# Fitting a minibinder to L-fuculose-phosphate aldolase

How does a helical binder grip loops rich in proline, glycine and arginine? This site on L-fuculose-phosphate aldolase from Streptosporangiales mixes nonpolar rings, exposed backbone and long charged side chains. All structures and outcomes here are computed predictions, untested by experiment.

Target sequence: MSQTPRSPAPLPLGDSDVAAARDALLGAVTDLFASDVMSKSGHGNASVRVPGTPDRLLLTSRGLLRGIGPEEFAVVTLDGDLVAGWLAPENEEIVRMHTEVYRARPGTGSVVHTHSPFVTAYAVAGRELPARYESLLRAGQTEDVPVAPYGPRGSGRAVTQIVDTFTANPRSGAVLLANHGLLATGTDAAGAARLVVALEETAQVTLGATALGGALPLELEGGGR

Starting binder, 82 residues: SGSSEEEEKKAEEYLKELEKLEEEIEKAIEEGEMSEEEIEAFLLELNIIAAAAGTGNPEVVALIMKLVSMLMKQAAKRAARQ

Backbone model:
């Protein structure tokens, strides 16, 4: 048997589940840019579980999300194997950041990573984002957003820190990545994108509230929705 | 060995819990289209069970993934209607 890596099959858009996953990720990326929550560089990565094959993810092919095209995706297994499509070198490095979240939290349907500026300020400061803004609570994030300790990009340490932080905080939809950015989850791509938007707005509001003396406590009746 | 017997007993308890959850999910599906909130609640419960059980027992892992698949299909049906 060949030991040489083989070029993966083309992205199988004739498969309706793969096509639906692709459309969902394109829609989510479009919404993120339309909401003006991405960093100026436009870099990030996102994945979604393929509906008919839940042990497979569709993952964006390259780090520049701005202007991502309809064929710029890869199908990967939860073990990190490339099945179809392609990955740029910068996204080969981050496959485990995605797959290990789905493995640790099997109810995850989508994972989105951004460098959203206001949320990233909290990540760089090493400060949890307080869940005090009603819009964030109604978006389903009812606990302060925890900070995963720093690990070098693509390293096993980075992945371990992310997984440990999610495991310690099972009700959090997101973690801040110290000195780096945001990792948000959802049941689907639209939900993960909505959470990114809510988190970035919350971070901006909370920085302002902090300058004015700090956020008032808030807890919604009935646990949030 | 008490350790091996304890691990088997824990796995049986998780399988029983997962089988109860499976019945609840099947009933929800039979009652009609699941709401987004119902799907999210089931998926959260699966995450909590998965964290407690770990990945050491293949039967537990397989049943968790079966239930995830069922719920993801429900989520996809909702998305297609919009």
């Amino acid at each position: 048997m060949s030991q040489t890596p083989r070029s993966p099959a083309p992205l199988p858009l004739g498969d309706s589940d793969v096509a639906a996953a692709r459309d969902a990720l394109l829609g989510a990326v479009t919404d993120l840019f339309a909401s003006d929550v991405m960093s100026k560089s436009g870099h990030g990565n996102a994945s979604v579980r393929v509906p008919g094959t839940p042990d497979r993810l569709l993952l964006t092919s390259r780090g520049l999300l701005r202007g991502i095209g309809p064929e710029e995706f890869a199908v990967v297994t939860l073990d990190g194997d490339l099945v179809a499509g392609w990955l740029a070198p910068e996204n080969e490095e981050i496959v485990r950041m995605h797959t290990e979240v789905y493995r640790a939290r099997p109810g995850t349907g989508s994972v989105v990573h951004t460098h959203s500026p206001f949320v990233t300020a909290y990540a760089v400061a090493g400060r949890e984002l307080p869940a005090r803004y009603e819009s964030l609570l109604r978006a389903g994030q009812t606990e302060d957003v925890p900070v995963a300790p720093y690990g070098p990009r693509g390293s096993g340490r980075a992945v371990t820190q992310i997984v440990d932080t999610f495991t310690a905080n099972p009700r959090s939809g997101a973690v801040l990545l110290a000195n780096h950015g945001l990792l948000a989850t959802g049941t689907d791509a639209a939900g993960a994108a909505r959470l990114v938007v809510a988190l970035e707005e919350t971070a901006q509001v909370t920085l302002g509230a902090t300058a004015l003396g700090g956020a008032l406590p808030l807890e919604l009746e009935g646990g949030g929705r | 060995s008490g350790s091996s017997e304890e691990e088997e007993k824990k796995a049986e308890e998780y399988l029983k819990e997962l089988e109860k959850l499976e019945e609840e999910i099947e009933k929800a599906i039979e009652e009609g289209e699941m709401s987004e909130e119902e799907i999210e609640a089931f998926l959260l419960e699966l995450n909590i069970i998965a964290a407690a059980a770990g990945t050491g027992n293949p039967e537990v892992v397989a049943l968790i993934m079966k239930l995830v698949s069922m719920l993801m299909k429900q989520a996809a049906k909702r998305a297609a209607r919009q």

Initially, binder helix 2 sets L43, N47 and A50 along the target's R105–G107 loop, while helix 3 brings I64, V68 and M72 against a patch comprising target R49, P106 and G109. Every swap is in the binder, and each mutant is made from the best design so far.

## Helix 3 and the surrounding scaffold

Q: How should V68Y/A76V rank against the starting design?

A: Far below it in predicted binding. Binder V68 originally rests on target R49 and P106, while A76 grazes target P51. The mutant cannot be placed reliably. Tyrosine may be too bulky, though the two swaps are not separated.

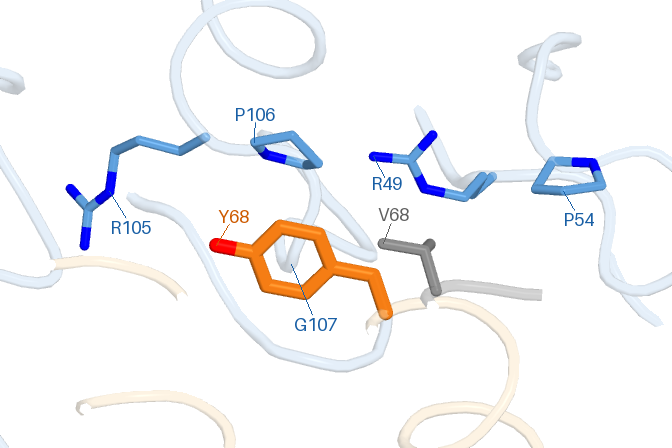
V68Y near target R49 and P106, with the old side chain gray, the new one orange and target residues blue. Each close-up shows one of several predicted models, with close polar atoms joined by dashes; only those that persist from model to model count as bonds in the text.

Q: Is binding preserved in L63M/M72F?

A: Preserved and improved, by prediction, so both swaps carry forward. Binder F72 keeps methionine's contacts with target R49 and G109 and adds G107; its flat ring plausibly suits the backbone that glycines leave exposed. Position 63 makes no lasting contact either way, but could still contribute. Elsewhere, binder I48 gains target R171, M65 loses target P54, and E36 nears the like-charged target D188.

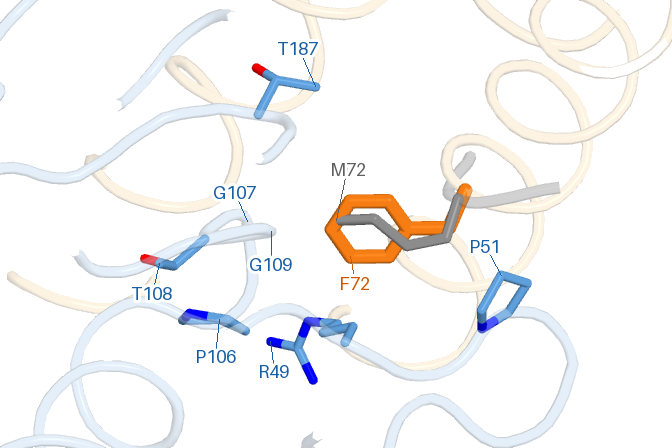
M72F beside target R49, G107 and G109.

Q: Is S69L/F72L enhancing, neutral or detrimental?

A: Strongly detrimental to predicted affinity. Binder S69 only brushes target P54, whereas F72 covers target R49, G107 and G109. With leucine at both positions, no dependable binding mode emerges, possibly because the ring is gone.

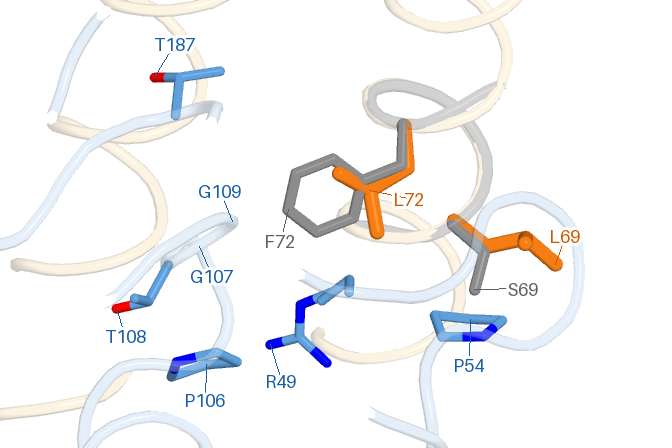
S69L/F72L overlaid on the earlier design's pose, near target R49, P54 and G109.

Q: Does Y14H/K73A do anything to binding?

A: Yes, it strengthens predicted binding, and both swaps are kept. Neither position consistently touches the target, before or after. Binder L46 gains target P106 and V68 gains target P54, while I48 leaves target R171. The effect appears indirect, and the contacts do not reveal its cause.

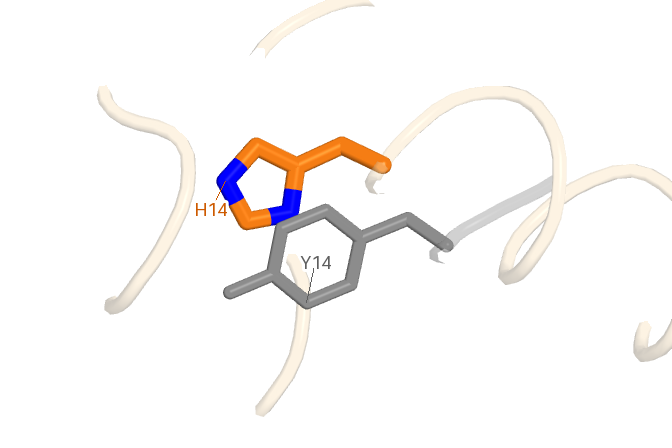
Y14H, with no target residue near enough to draw.

## Around the target's R105–G109 loop

Q: In which direction does N47E shift affinity?

A: Sharply downward, in the prediction. Binder N47 lies against target R105 and hydrogen-bonds to the G107 backbone; the glutamate mutant has no trustworthy placement. Glutamate is longer, charged and unable to donate a hydrogen bond, and the nearby arginine apparently does not compensate.

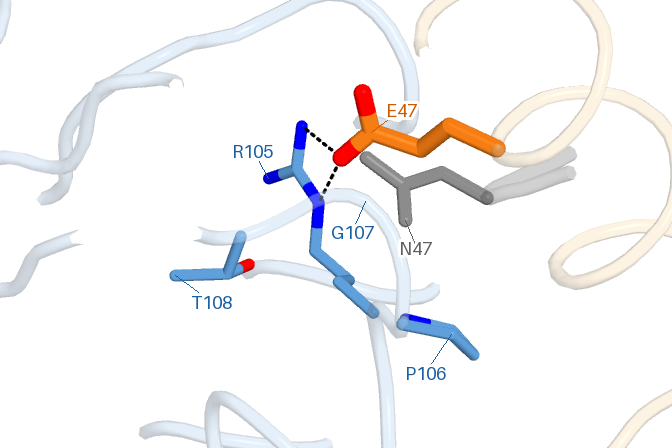
N47E beside target R105 and G107.

Q: Where does T55D/V68I rank against the best design so far?

A: Below it in computed binding. Binder position 55 loses its faint touch on target R103. Isoleucine at 68 keeps target P106 but loses P54, and binder L46 also leaves target P106. The extra carbon may disturb the seating, although T55D could share the blame.

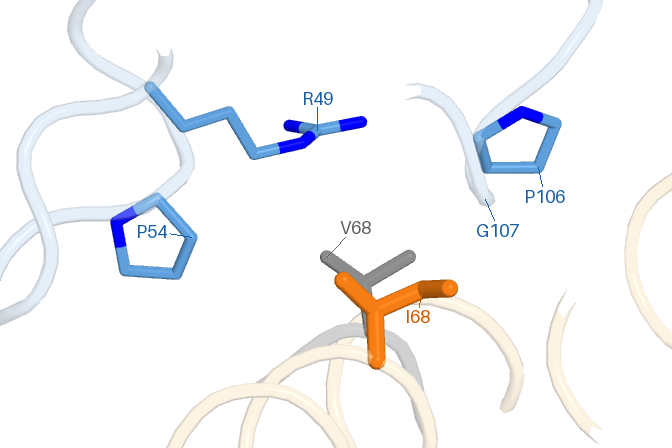
V68I near target P54 and P106.

Q: Does A51M preserve binding?

A: No, predicted binding is reduced. Alanine just reaches target T167, whereas methionine presses against R105, T167 and P170. More contact need not mean a better fit: this spot may have little room for a long side chain.

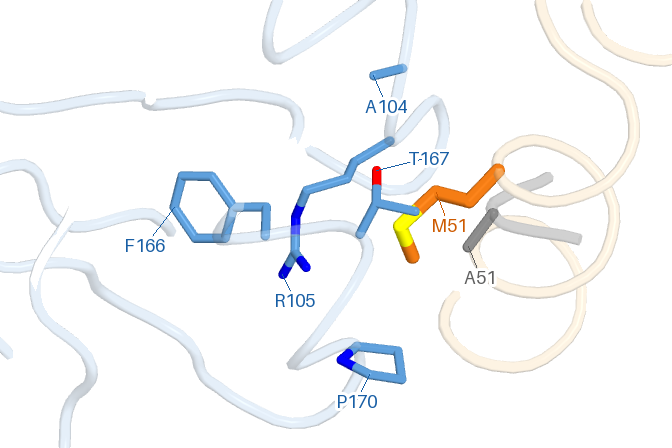
A51M among target R105, T167 and P170.

Q: How would you classify V68L/F72Y: enhancing, neutral or detrimental?

A: Detrimental, with a large predicted loss. Leucine at 68 retains target P106 but not P54. Tyrosine at 72 keeps target R49 and hydrogen-bonds to the T108 backbone, yet gives up phenylalanine's packing across G107–G109. Accommodating the hydroxyl may displace the ring, though either swap could be responsible.

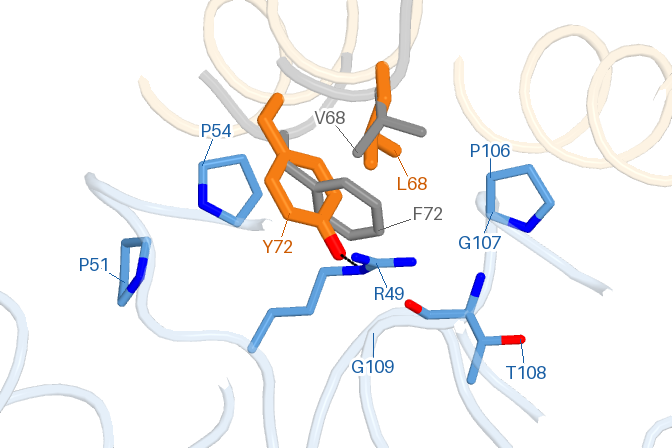
V68L/F72Y near target R49, P106 and T108.

Q: Does L43Y/V68I affect binding at all?

A: Yes, it greatly weakens predicted binding, leaving the binder's placement uncertain. Beforehand, binder L43 fits against target G107 and T187, and V68 against target P54 and P106. Enlarging both may crowd the loop.

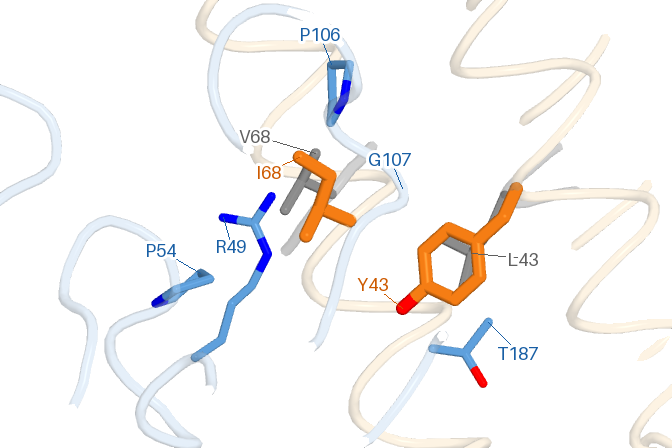
L43Y/V68I around target P106, G107 and T187.

Q: Which way does S69Y/F72H move affinity?

A: Downward, by a wide computed margin. Tyrosine at 69 turns a glancing contact with target P54 into packing. Histidine at 72, smaller and more polar than phenylalanine, keeps target R49 but loses G107–G109, which may outweigh that gain.

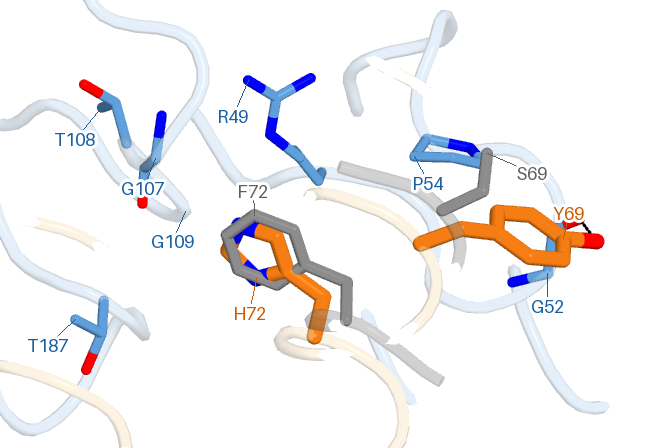
S69Y/F72H near target R49, P54 and G109.

## The rim and center of the interface

Q: How does L44M rank beside the best design so far?

A: About level in predicted binding, and it is not kept. Both side chains lean on target R171, suggesting that either nonpolar chain serves here.

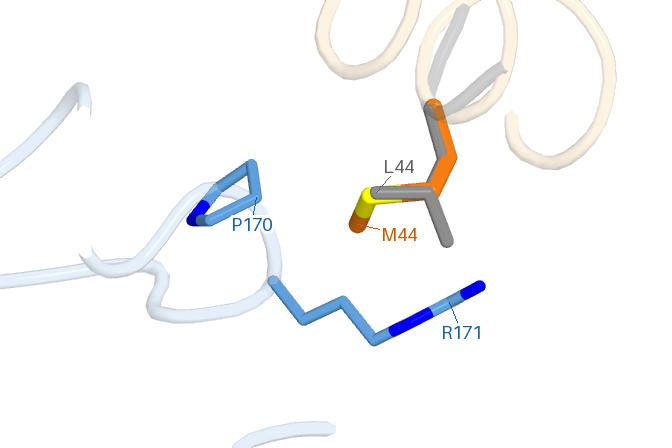
L44M beside target P170 and R171.

Q: Is binding maintained with L46M/F72Q?

A: No, modelled binding falls. Methionine at 46 only skims target P106, where leucine packs. Polar glutamine at 72 holds target R49 but abandons G107–G109, and target P54 trades binder V68 for M65. Poorer coverage of the loop is a plausible cause.

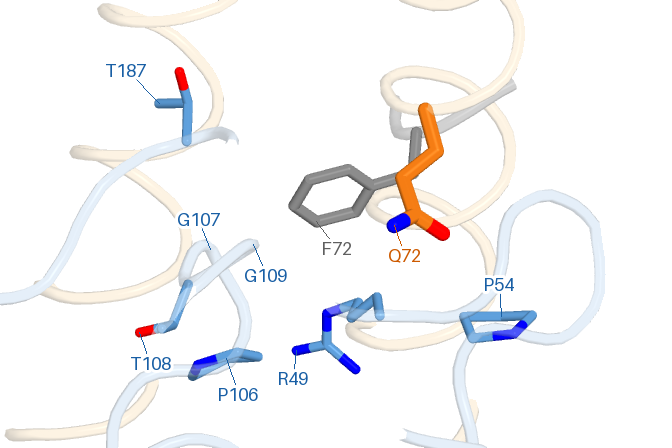
F72Q near target R49, G107 and G109.

Q: Is the effect of M65D enhancing, neutral or detrimental?

A: Enhancing, by prediction, and the swap carries forward. Methionine grazes target D55 and L78, while aspartate has no steady partner. Binder I48 regains target R171, and V68 loses target P54. This swap alone earns the improvement, but the contacts do not explain it.

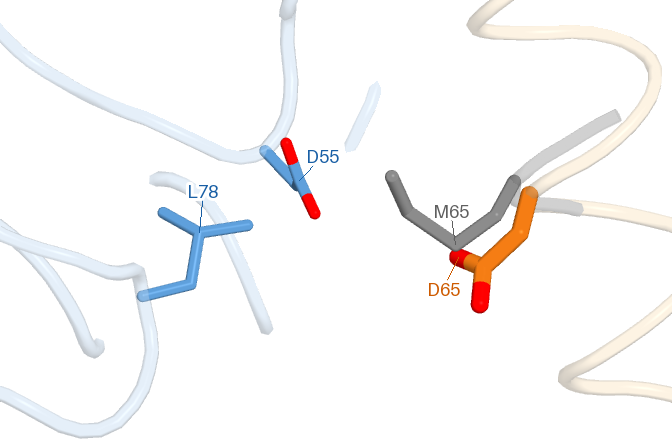
M65D with target D55 and L78.

## Helix 2 and its neighbors on helix 3

Q: Does A51I/V68I make any difference to binding?

A: Yes, it weakens predicted binding. Binder position 51 still meets target T167 and P170, position 68 still meets target P106, and binder E36 even gains a salt bridge to target R194. The contacts show no clear cause, although earlier mutants enlarging either position also fare worse.

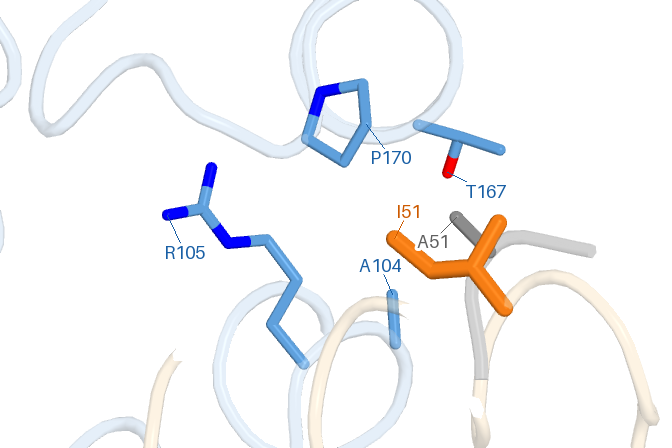
A51I beside target T167 and P170.

Q: In which direction does L43I/L46E take affinity?

A: Steeply downward in the prediction, with no reliable arrangement of the complex. Beforehand, binder L43 sits on target G107 and T187, and L46 lightly touches target P106. Altered branching at 43 or a charge beside the proline could each spoil the fit.

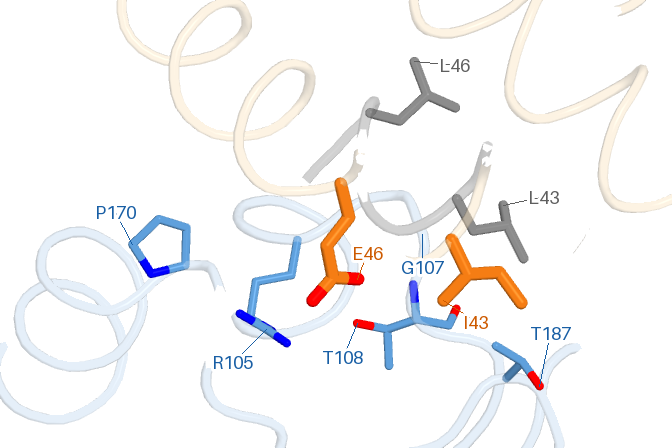
L43I/L46E overlaid on the earlier design's pose, near target G107 and T187.

Q: How should N47S rank against the best design so far?

A: Far below it in predicted binding. Serine keeps both the target R105 contact and the G107 backbone hydrogen bond. Binder E36 gains a salt bridge to target R194, but binder A51 loses target T167 and P170. The shorter side chain may form its bond only by reseating the helix.

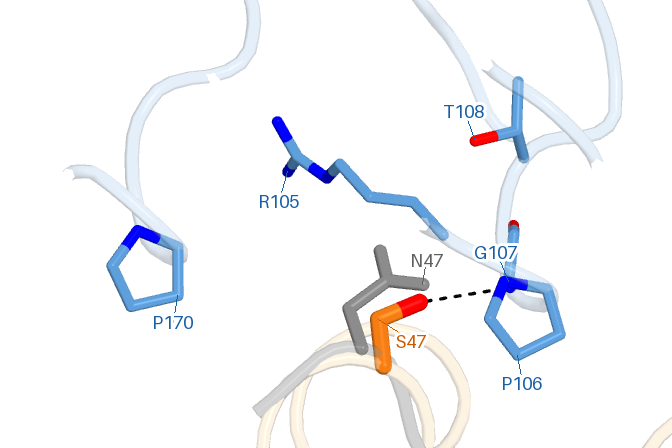
N47S near target R105, G107 and P170.

Q: Is binding preserved in N47R/I64M?

A: No, predicted binding is much reduced. Arginine at 47 puts positive charge beside target R105 and hydrogen-bonds to the backbone of target P170 instead of G107. Methionine at 64 loosens isoleucine's contact with target P106. Binder L43 loses target G107 and E40 loses target T187. Binder E36 trades its proximity to target D188 for a salt bridge to R194, apparently too little compensation.

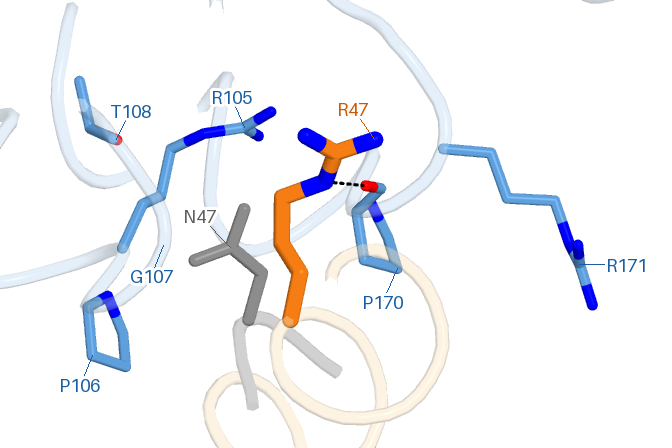
N47R among target R105, G107 and P170.

## What this target wants

The best design overall carries Y14H/L63M/M65D/M72F/K73A. Its predicted binding is far better than the starting design's, and its interface is modelled with confidence.

Final sequence: SGSSEEEEKKAEEHLKELEKLEEEIEKAIEEGEMSEEEIEAFLLELNIIAAAAGTGNPEVVAMIDKLVSMLFAQAAKRAARQ

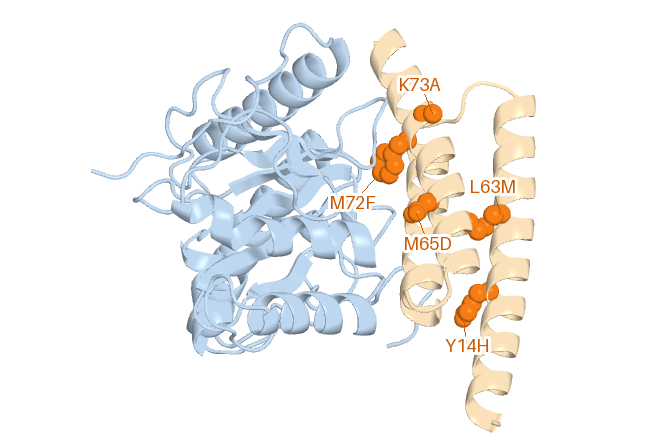
The final complex, with the target pale blue, the binder pale orange and side chains changed from the start as orange spheres.

The predictions favor a close fit around the target's R105–G109 loop. At binder position 47, they favor asparagine, whose length and neutral amide seem suited to the target's G107 backbone. At 72, they favor phenylalanine lying across target R49, G107 and G109, supported by leucine at 43 and compact valine at 68, although evidence for these three comes from paired swaps. Alanine suits binder position 51, against target T167 and P170. Binder A50 and I64 complete the packing on target P106, while at peripheral position 65, aspartate is favored over methionine.

The predictions discourage extra bulk at binder positions 51 and 68, a charged or shorter residue at 47, and polar or nonaromatic replacements at 72. An added contact, hydrogen bond or salt bridge does not by itself ensure better predicted binding.